# Fitting an antibody to a flagellar protein from Paenibacillaceae

How do you cover a surface where acidic, basic and oily side chains sit side by side? A charge that suits one residue may repel its neighbour, and a hydrophobic group may bury a charge without giving it a partner. That is the problem at this largely helical site on a flagellar protein from Paenibacillaceae.

The target sequence: MNYPMCQLCGQSTSPIKNGACETCIEEYDTIRNYIEQHPSANMMEISYATKISIKRINQFVDKGKFILVQKEE

Our starting antibody Fv: VH: DVQLVESGGGLVQPGGSRKLSCSASGFTISDESMHWVRQAPEKGLEWVAYIYSFGSSTYYADTVKGRFTISRDDPKNTLFLQMTSLRSEDTAMYYCVRENFIGFAWVMEFWGQGTTLTVSS VL: DIVMTQATSSVPVTPGESVSISCRSSKSLLNNLGYTGLYWFLQRPGQSPQLLIYRASDRASGVPDRFSGSGSGTAFTLTISRLEAEDVGVYYCMQDLQAPKTFGAGTKLELK

In silico complex, binder last:
């Protein structure tokens, strides 16, 4: 069974909703929800509170680049 | 098809209580973040409450905090807004709203037709 | 709370013309992660609000390309080119940068 590639993690092992797998959507939504409640939070505060690495958070910030990277390949 | 049908409005006296319902079809309500948004007569829209899809976190506008409780009954696929200590300024059309994940954004895309609450003595 | 201001309450319009609707926020809507939390909705007479634009400039599914959003920071514009009769109604801007989510008071487009 091949699913479309997740634009956030690059895996094709899970169903995709609007370009991303459920796990990636959950992490992205967790980050979004925290920022809405703490609009002045920096990357370190977000990472500590959500248990999501700074590297991972930066990937979510740069999500448009993943779409562009796929087109350029 | 995603459908949201609100019910439970009507006339209530100040200080009273009312529970609004939103029956969802075409999706599993526990998988989605849900909102209540209200619109007073001849006034604009006001966000009221939010329940987070991947947990049970709830958030409220200051104007309703402590008086309103958003909740859901997953077996019944139904969202609720329990309202207490109602005031005349709570008079409004109440909309149930589902977020959708589009283009890496959560957007308030699916709206019910609304149910009217009137708080009057 | 972030205050959203739509200074114009009503605009008389004629089909075929281009119309712009302004929205201002009391605070920049760009967050530390580059997200601009600005949305546009249309509420046609007797209907629920319909999403038109998210992230200030991205059109929602099924929204014609005559609708375009622009702006950044605290000043935003919705432009409707080649306006059609079905475009009448009340246009609301909304911010979701921070809680509570807040709406502008609306700008009504009416046929002349």
């Amino acid at each position: 069974m091949n699913y479309p590639m997740c634009q956030l993690c690059g895996q094709s092992t899970s169903p995709i909703k609007n370009g991303a797998c459920e796990t990636c959507i959950e992490e992205y939504d967790t980050i979004r929800n925290y920022i809405e409640q703490h609009p002045s939070a920096n990357m370190m505060e977000i990472s500590y509170a959500t248990k999501i690495s700074i590297k991972r958070i930066n990937q979510f910030v740069d999500k448009g680049k993943f779409i562009l990277v796929q087109k350029e390949e | 098809d995603v459908q949201l049908v609100e019910s439970g409005g009507g006339l209530v006296q100040p200080g009273g209580s009312r529970k609004l319902s939103c029956s969802a079809s075409g999706f599993t309500i526990s998988d989605e973040s849900m909102h209540w948004v209200r619109q007073a007569p001849e006034k604009g829209l006001e966000w009221v409450a939010y329940i987070y899809s991947f947990g049970s976190s709830t958030y409220y506008a200051d104007t309703v905090k402590g008086r309103f409780t958003i909740s859901r009954d997953d077996p019944k696929n139904t969202l609720f807004l329990q309202m207490t200590s109602l005031r005349s300024e709570d008079t409004a059309m109440y909309y149930c709203v589902r977020e959708n994940f589009i283009g890496f954004a959560w957007v308030m895309e699916f709206w019910g037709q609304g149910t009217t609450l009137t708080v009057s003595s | 709370d972030i205050v959203m201001t739509q200074a114009t309450s009503s605009v008389p319009v004629t089909p075929g013309e281009s119309v712009s609707i302004s929205c201002r926020s009391s605070k920049s809507l760009l967050n530390n992660l580059g997200y601009t939390g600005l949305y546009w909705f249309l509420q046609r007479p007797g209907q629920s609000p319909q999403l038109l634009i998210y992230r200030a400039s991205d059109r929602a599914s099924g929204v014609p390309d005559r609708f375009s959003g622009s702006g950044s920071g605290t000043a935003f514009t919705l432009t409707i080119s080649r306006l059609e009769a079905e475009d009448v109604g009340v246009y609301y801007c909304m911010q979701d940068l921070q809680a509570p989510k807040t709406f502008g008071a609306g700008t009504k487009l009416e046929l002349k």

Every structure and outcome here comes from computation, with no binding measured in the lab. Numbering runs sequentially along each chain, not by an antibody convention. A script chooses the mutations, and each variant is compared with the baseline, the best design so far.

## Heavy-chain F101Y with light-chain N32D + L33P + L97I

Heavy-chain Phe101, in CDR-H3, rests on target Ile25 and Tyr28, and its backbone hydrogen-bonds to Asn18. Light-chain Asn32 bonds to the backbone of target Ala41, light-chain Leu33 lies against Ile35 and Met43, and light-chain Leu97 grazes Glu36.

The variant ranks far lower, and the model cannot place it reliably. Proline may distort CDR-L1, but we cannot single out one mutation.

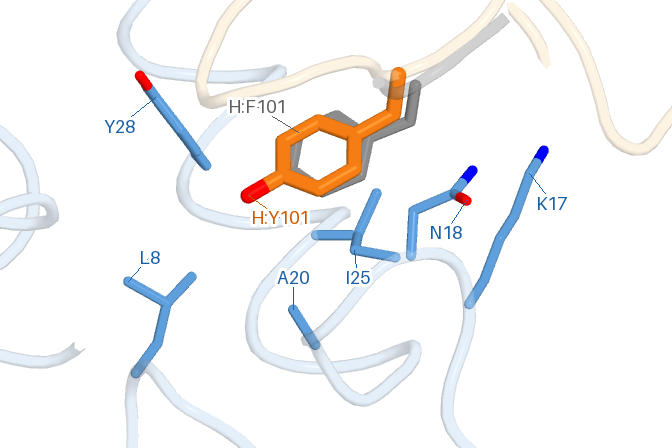
Heavy-chain F101Y, overlaid on the earlier pose near target Asn18, Ile25 and Tyr28, with the old side chain gray, the new one orange and target residues blue. Dashes in these pictures mark polar contacts in a single prediction; the discussion ignores those that don't recur across predictions.

## Light-chain D96S

Light-chain Asp96, in CDR-L3, holds its negative charge close to target Glu36.

This variant ranks higher and becomes the baseline. Serine makes only slight contact with Glu36, so the likely benefit is relief from repulsion between two carboxylates.

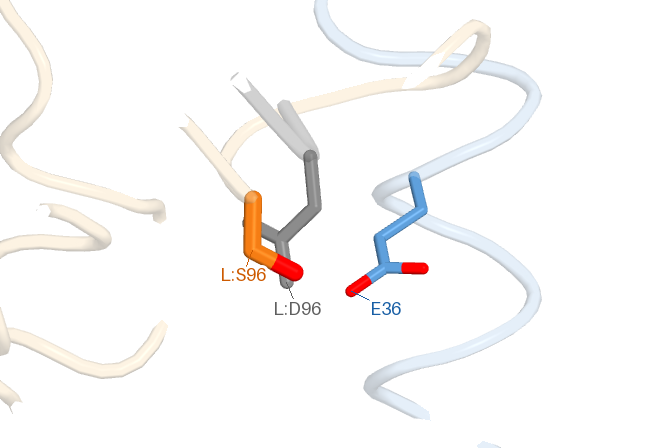
Light-chain D96S beside target Glu36.

## Heavy-chain R98D with light-chain Y35S + R55N + L97F

Two arginines face like charges: heavy-chain Arg98 is near target Lys17, and light-chain Arg55 is near Lys71. Light-chain Tyr35 leans on target Leu68, while light-chain Leu97 brushes Ile35 and Glu36.

The combination ranks lower, and we keep the baseline. Neither replacement for arginine finds a steady partner. The new phenylalanine reaches target Pro39, but the serine loses Leu68, and light-chain Leu33 leaves Tyr28 and Arg32 for Met43. Lost packing may outweigh any relief from repulsion.

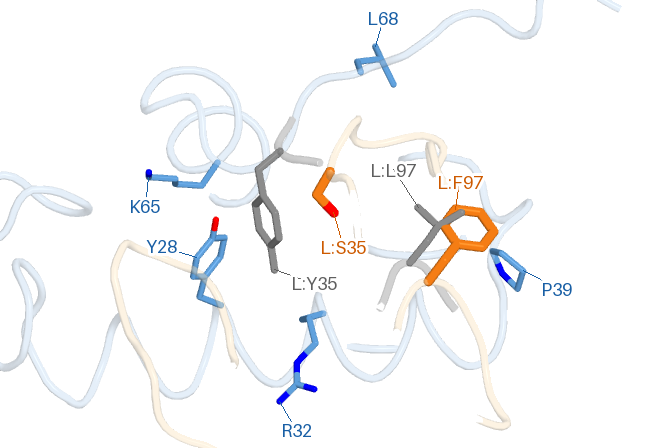
Light-chain L97F + Y35S with target Tyr28, Arg32, Pro39, Lys65 and Leu68.

## Heavy-chain I102L

Heavy-chain Ile102, in CDR-H3, only skims target Asn18.

The ranking is about the same, so isoleucine stays. Leucine skims Asn18 too, and such a marginal contact probably cannot distinguish two isomers.

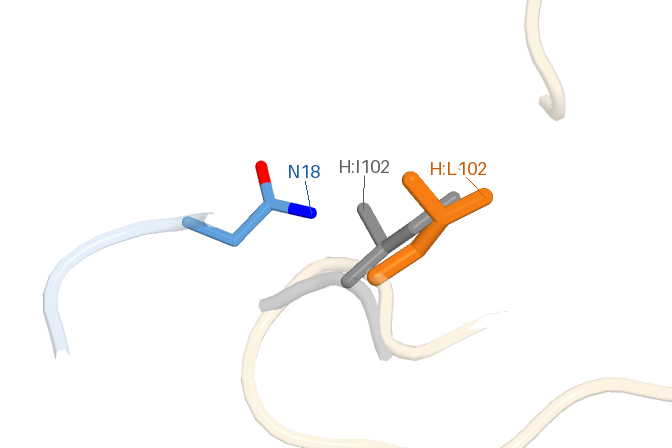
Heavy-chain I102L next to target Asn18.

## Heavy-chain Y59I with light-chain L30N + L33K + Y35T

Heavy-chain Tyr59 sits against target Gln37. In CDR-L1, Leu33 now nestles among target Tyr28, Arg32 and Ile35, while Tyr35 covers target Leu68 and Leu30 just reaches it.

We get a lower-ranking design and set it aside. The pose shifts: the new lysine meets target Val61 and forms a salt bridge with Asp62. Isoleucine still touches Gln37, but light-chain Asn32 loses Ile35, and the Leu68 contacts go. The salt bridge apparently does not repay the lost hydrophobic contacts.

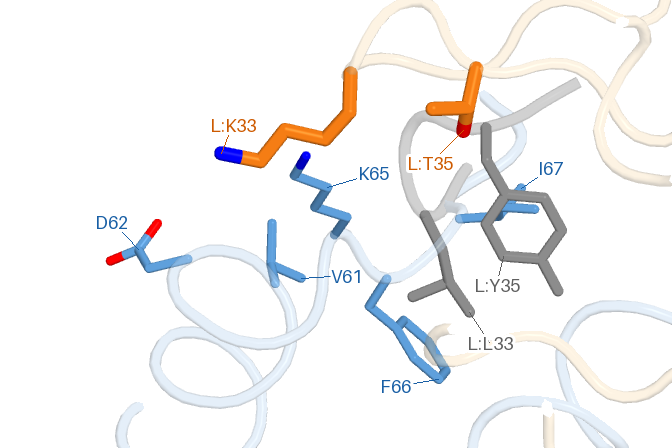
Light-chain L33K + Y35T near target Val61, Asp62, Lys65 and Ile67, with the old binder overlaid on the new pose.

## Heavy-chain F54Y with light-chain K27Y + L97Y + K101W

Heavy-chain Phe54 lies on target Glu26. Light-chain Lys27 and Leu97 are peripheral, near target Pro39 and the Ile35–Glu36 pair respectively. Light-chain Lys101 forms a salt bridge with target Glu36, though it is also near the positive Arg32.

This set ranks far lower and yields no dependable pose. Added bulk or the lost salt bridge could be responsible, but we have no contacts to judge by.

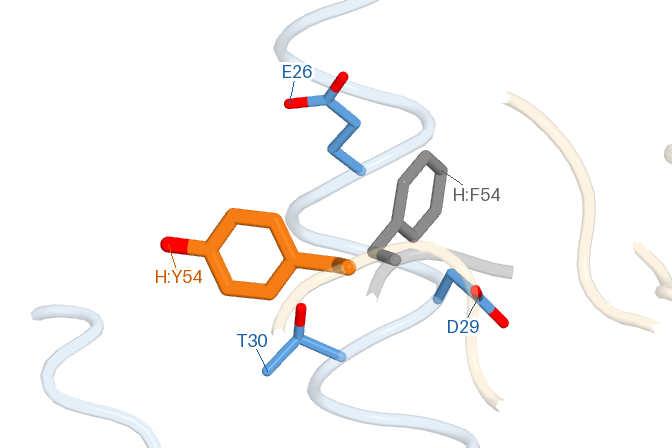
Heavy-chain F54Y with target Glu26, Asp29 and Thr30.

## Heavy-chain S33G + Y50R with light-chain N31D + Q98G

Heavy-chain Tyr50 hydrogen-bonds to target Arg32 and Asn33, and heavy-chain Ser33 lightly touches Asp29 and Arg32. Light-chain Asn31 grazes target Ile35, and light-chain Gln98 rests on Pro39.

The variant ranks far below the baseline, with its placement uncertain. One suspect is the new arginine, which would put a positive charge beside target Arg32. The glycines might also loosen their loops.

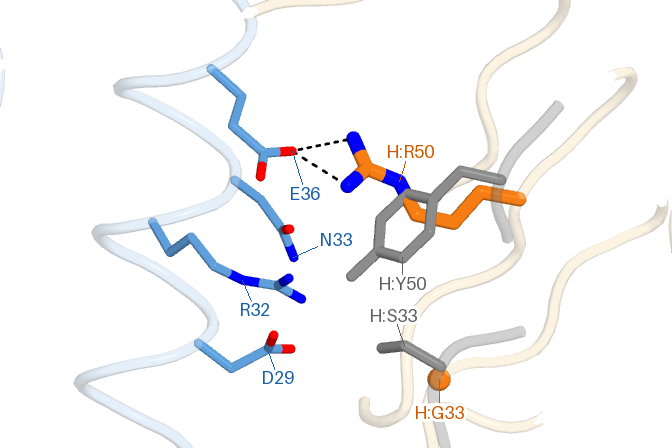
Heavy-chain Y50R + S33G near target Asp29, Arg32, Asn33 and Glu36.

## Heavy-chain E32H + W106F with light-chain N32I + A99S

Heavy-chain Glu32 makes a salt bridge with target Lys17, and heavy-chain Trp106 covers Tyr28, Asp29 and Arg32. Light-chain Asn32 contacts target Ile35, while light-chain Ala99 shares a backbone hydrogen bond with Glu36.

Together these rank higher, and all four enter the baseline. Isoleucine gathers target Ile35, Met43 and Ile46, a hydrophobic patch that should suit it better than an amide. Phenylalanine keeps the tryptophan's partners and adds Ile25. Serine retains the backbone bond and adds a hydrogen bond to Gln37. Histidine gives up the salt bridge, which therefore seems dispensable, though we cannot apportion the credit.

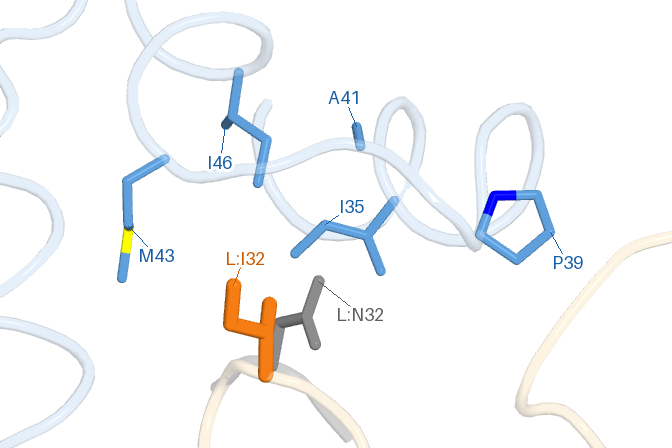
Light-chain N32I with target Ile35, Pro39, Ala41, Met43 and Ile46.

## Heavy-chain Y59Q with light-chain L33P

Heavy-chain Tyr59 bonds to target Asn33 and lies against Gln37. Light-chain Leu33 fits among target Tyr28, Ile31, Arg32 and Ile35.

The pair ranks lower and is dropped. Glutamine bonds to Gln37 instead of Asn33. Proline contacts target Gly64 in place of leucine's partners, and neighbouring light-chain Ile32 loses Ile35 and Ile46. A displaced CDR-L1 is a plausible cause, although the tyrosine may matter too.

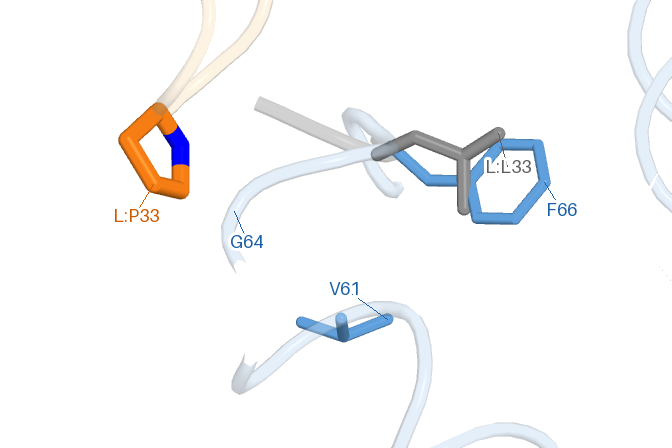
Light-chain L33P near target Val61, Gly64 and Phe66, with the old binder overlaid on the new pose.

## Heavy-chain H32Y

Heavy-chain His32, in CDR-H1, makes a glancing contact with target Lys17.

The ranking hardly moves, and histidine remains. Tyrosine finds no lasting partner, suggesting that this position contributes little.

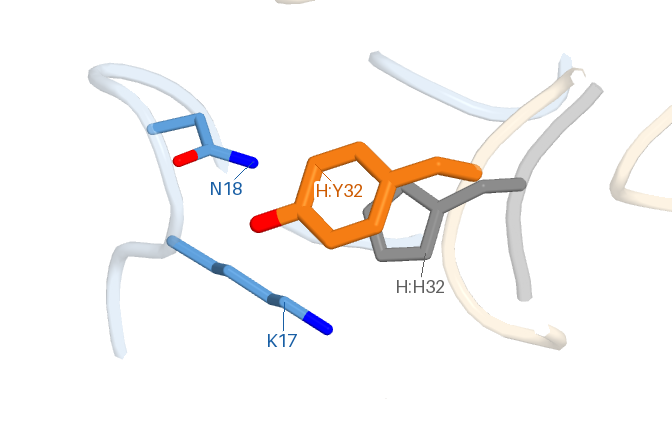
Heavy-chain H32Y near target Lys17 and Asn18.

## Heavy-chain F101W with light-chain K101Y

Heavy-chain Phe101 still holds target Ile25 and Tyr28, with its backbone bond to Asn18. Light-chain Lys101 still pairs with target Glu36 beside Arg32.

This variant ranks about level, leaving the baseline in place. Tryptophan spreads onto target Leu8, Lys17, Asn18 and Ala20, and tyrosine hydrogen-bonds to Arg32 and Glu36. However, the salt bridge goes, as does the bond from light-chain Ser99 to Gln37. Gains and losses may cancel, so a broader footprint need not improve predicted binding.

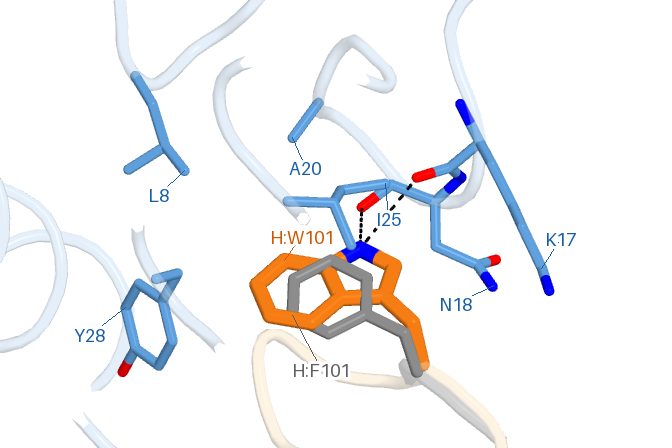
Heavy-chain F101W among target Leu8, Lys17, Asn18, Ala20, Ile25 and Tyr28.

## Heavy-chain S33A + Y59W + E99F + F101L

Heavy-chain Glu99 forms a salt bridge with target Arg32, despite the nearby Asp29. On the same chain, Ser33 brushes those two residues, Tyr59 engages target Asn33 and Gln37, and Phe101 meets Asn18, Ile25 and Tyr28.

The result ranks far lower, without a trustworthy pose. Replacing Arg32's charged partner with a ring could be costly, but three other changes cloud that inference.

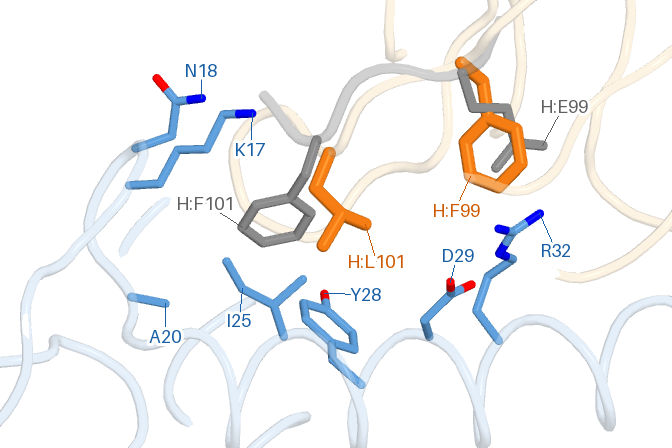
Heavy-chain F101L + E99F, overlaid on the earlier pose near target Asn18, Ile25, Tyr28, Asp29 and Arg32.

## Light-chain D58Y

Light-chain Asp58, in CDR-L2, touches target Lys71 and forms a salt bridge with it.

The two designs rank about equally, so we retain aspartate. Tyrosine settles on target Leu68, as does light-chain Arg55. This edge of the site seems to accept packing in exchange for a charge pair.

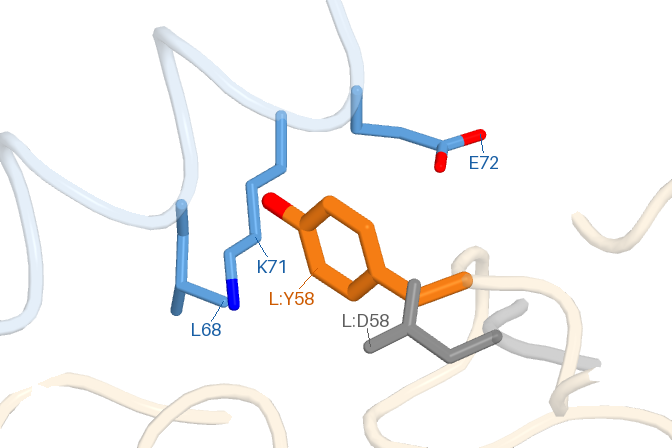
Light-chain D58Y with target Leu68, Lys71 and Glu72.

## Heavy-chain E99L with light-chain S57R

Heavy-chain Glu99 pairs with target Arg32 near Asp29, whereas light-chain Ser57 has no steady target contact.

The variant ranks lower and is not kept. Neither new side chain engages the target consistently. The lost salt bridge is the likelier cause, which fits the earlier variant containing E99F, though neither isolates this position.

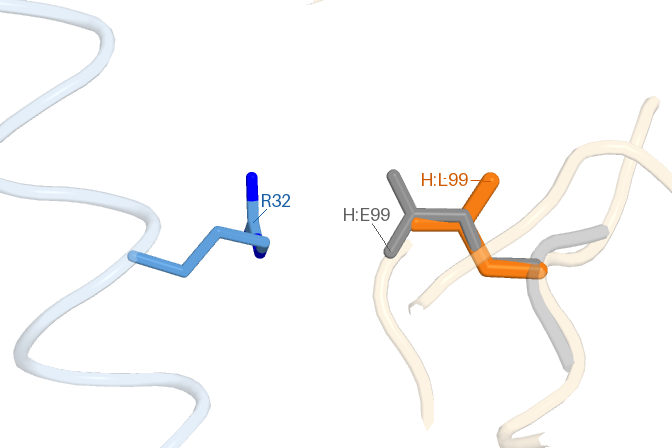
Heavy-chain E99L near target Arg32.

## Heavy-chain S53K with light-chain L97F

Heavy-chain Ser53, in CDR-H2, hydrogen-bonds to target Asp29. Light-chain Leu97 still only grazes target Ile35 and Glu36.

This pair ranks higher and is carried forward. Lysine turns the Asp29 contact into a salt bridge, and phenylalanine lies against Pro39, whose ring suits an aromatic partner. Heavy-chain Tyr52 loses a bond to target Thr30, and heavy-chain Phe106 loses Ile25. Either mutation could drive the gain. We saw L97F reach Pro39 in a lower-ranking variant, so its company evidently matters.

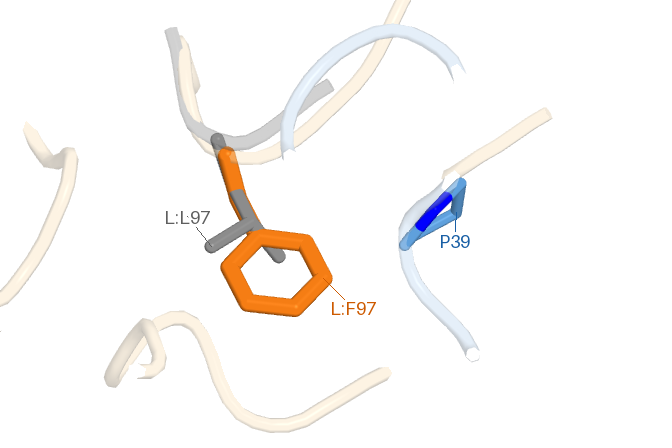
Light-chain L97F beside target Pro39.

## What the predictions favor

The best design carries heavy-chain E32H + S53K + W106F and light-chain N32I + D96S + L97F + A99S. It ranks far higher than the start, although its predicted interface is only moderately confident.

Its sequences: VH: DVQLVESGGGLVQPGGSRKLSCSASGFTISDHSMHWVRQAPEKGLEWVAYIYKFGSSTYYADTVKGRFTISRDDPKNTLFLQMTSLRSEDTAMYYCVRENFIGFAFVMEFWGQGTTLTVSS VL: DIVMTQATSSVPVTPGESVSISCRSSKSLLNILGYTGLYWFLQRPGQSPQLLIYRASDRASGVPDRFSGSGSGTAFTLTISRLEAEDVGVYYCMQSFQSPKTFGAGTKLELK

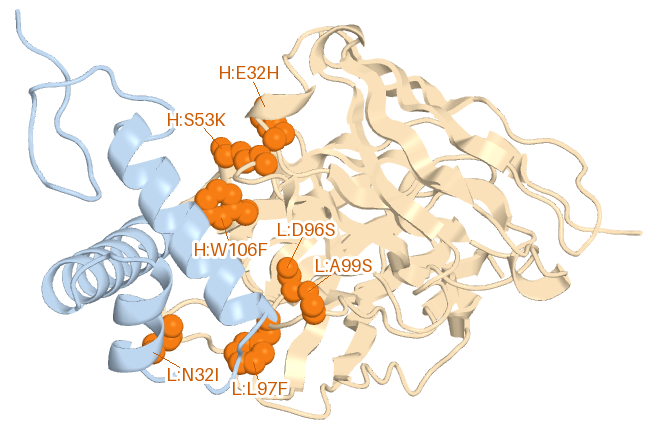
The final complex, with the target pale blue, the binder pale orange and side chains that differ from the start as orange spheres.

The predictions favor matching charges residue by residue along the target helix: heavy-chain Lys53 for Asp29, heavy-chain Glu99 for Arg32, and light-chain Lys101 for Glu36. Light-chain position 96 does better with neutral serine than with aspartate, the only improvement traced to a single mutation.

Around those charges, the modelled interface relies on heavy-chain aromatics. Phe101, Phe104 and Phe106 surround target Tyr28, Phe54 covers Glu26, and Tyr50, Tyr52 and Tyr59 supply hydrogen bonds along the helix. On the light chain, the predictions favor aliphatic Ile32 and Leu33 around target Ile35, and the best design adds Phe97 against Pro39 and a small, polar Ser99 beside Gln37. Heavy-chain positions 32 and 102 and light-chain position 58 look more forgiving.

The clearest thing to avoid is an acid at light-chain position 96, beside target Glu36. Variants that put proline or lysine at light-chain position 33, replace heavy-chain Tyr50 or Tyr59, or leave target Arg32 without its glutamate also rank lower, though always with other mutations present.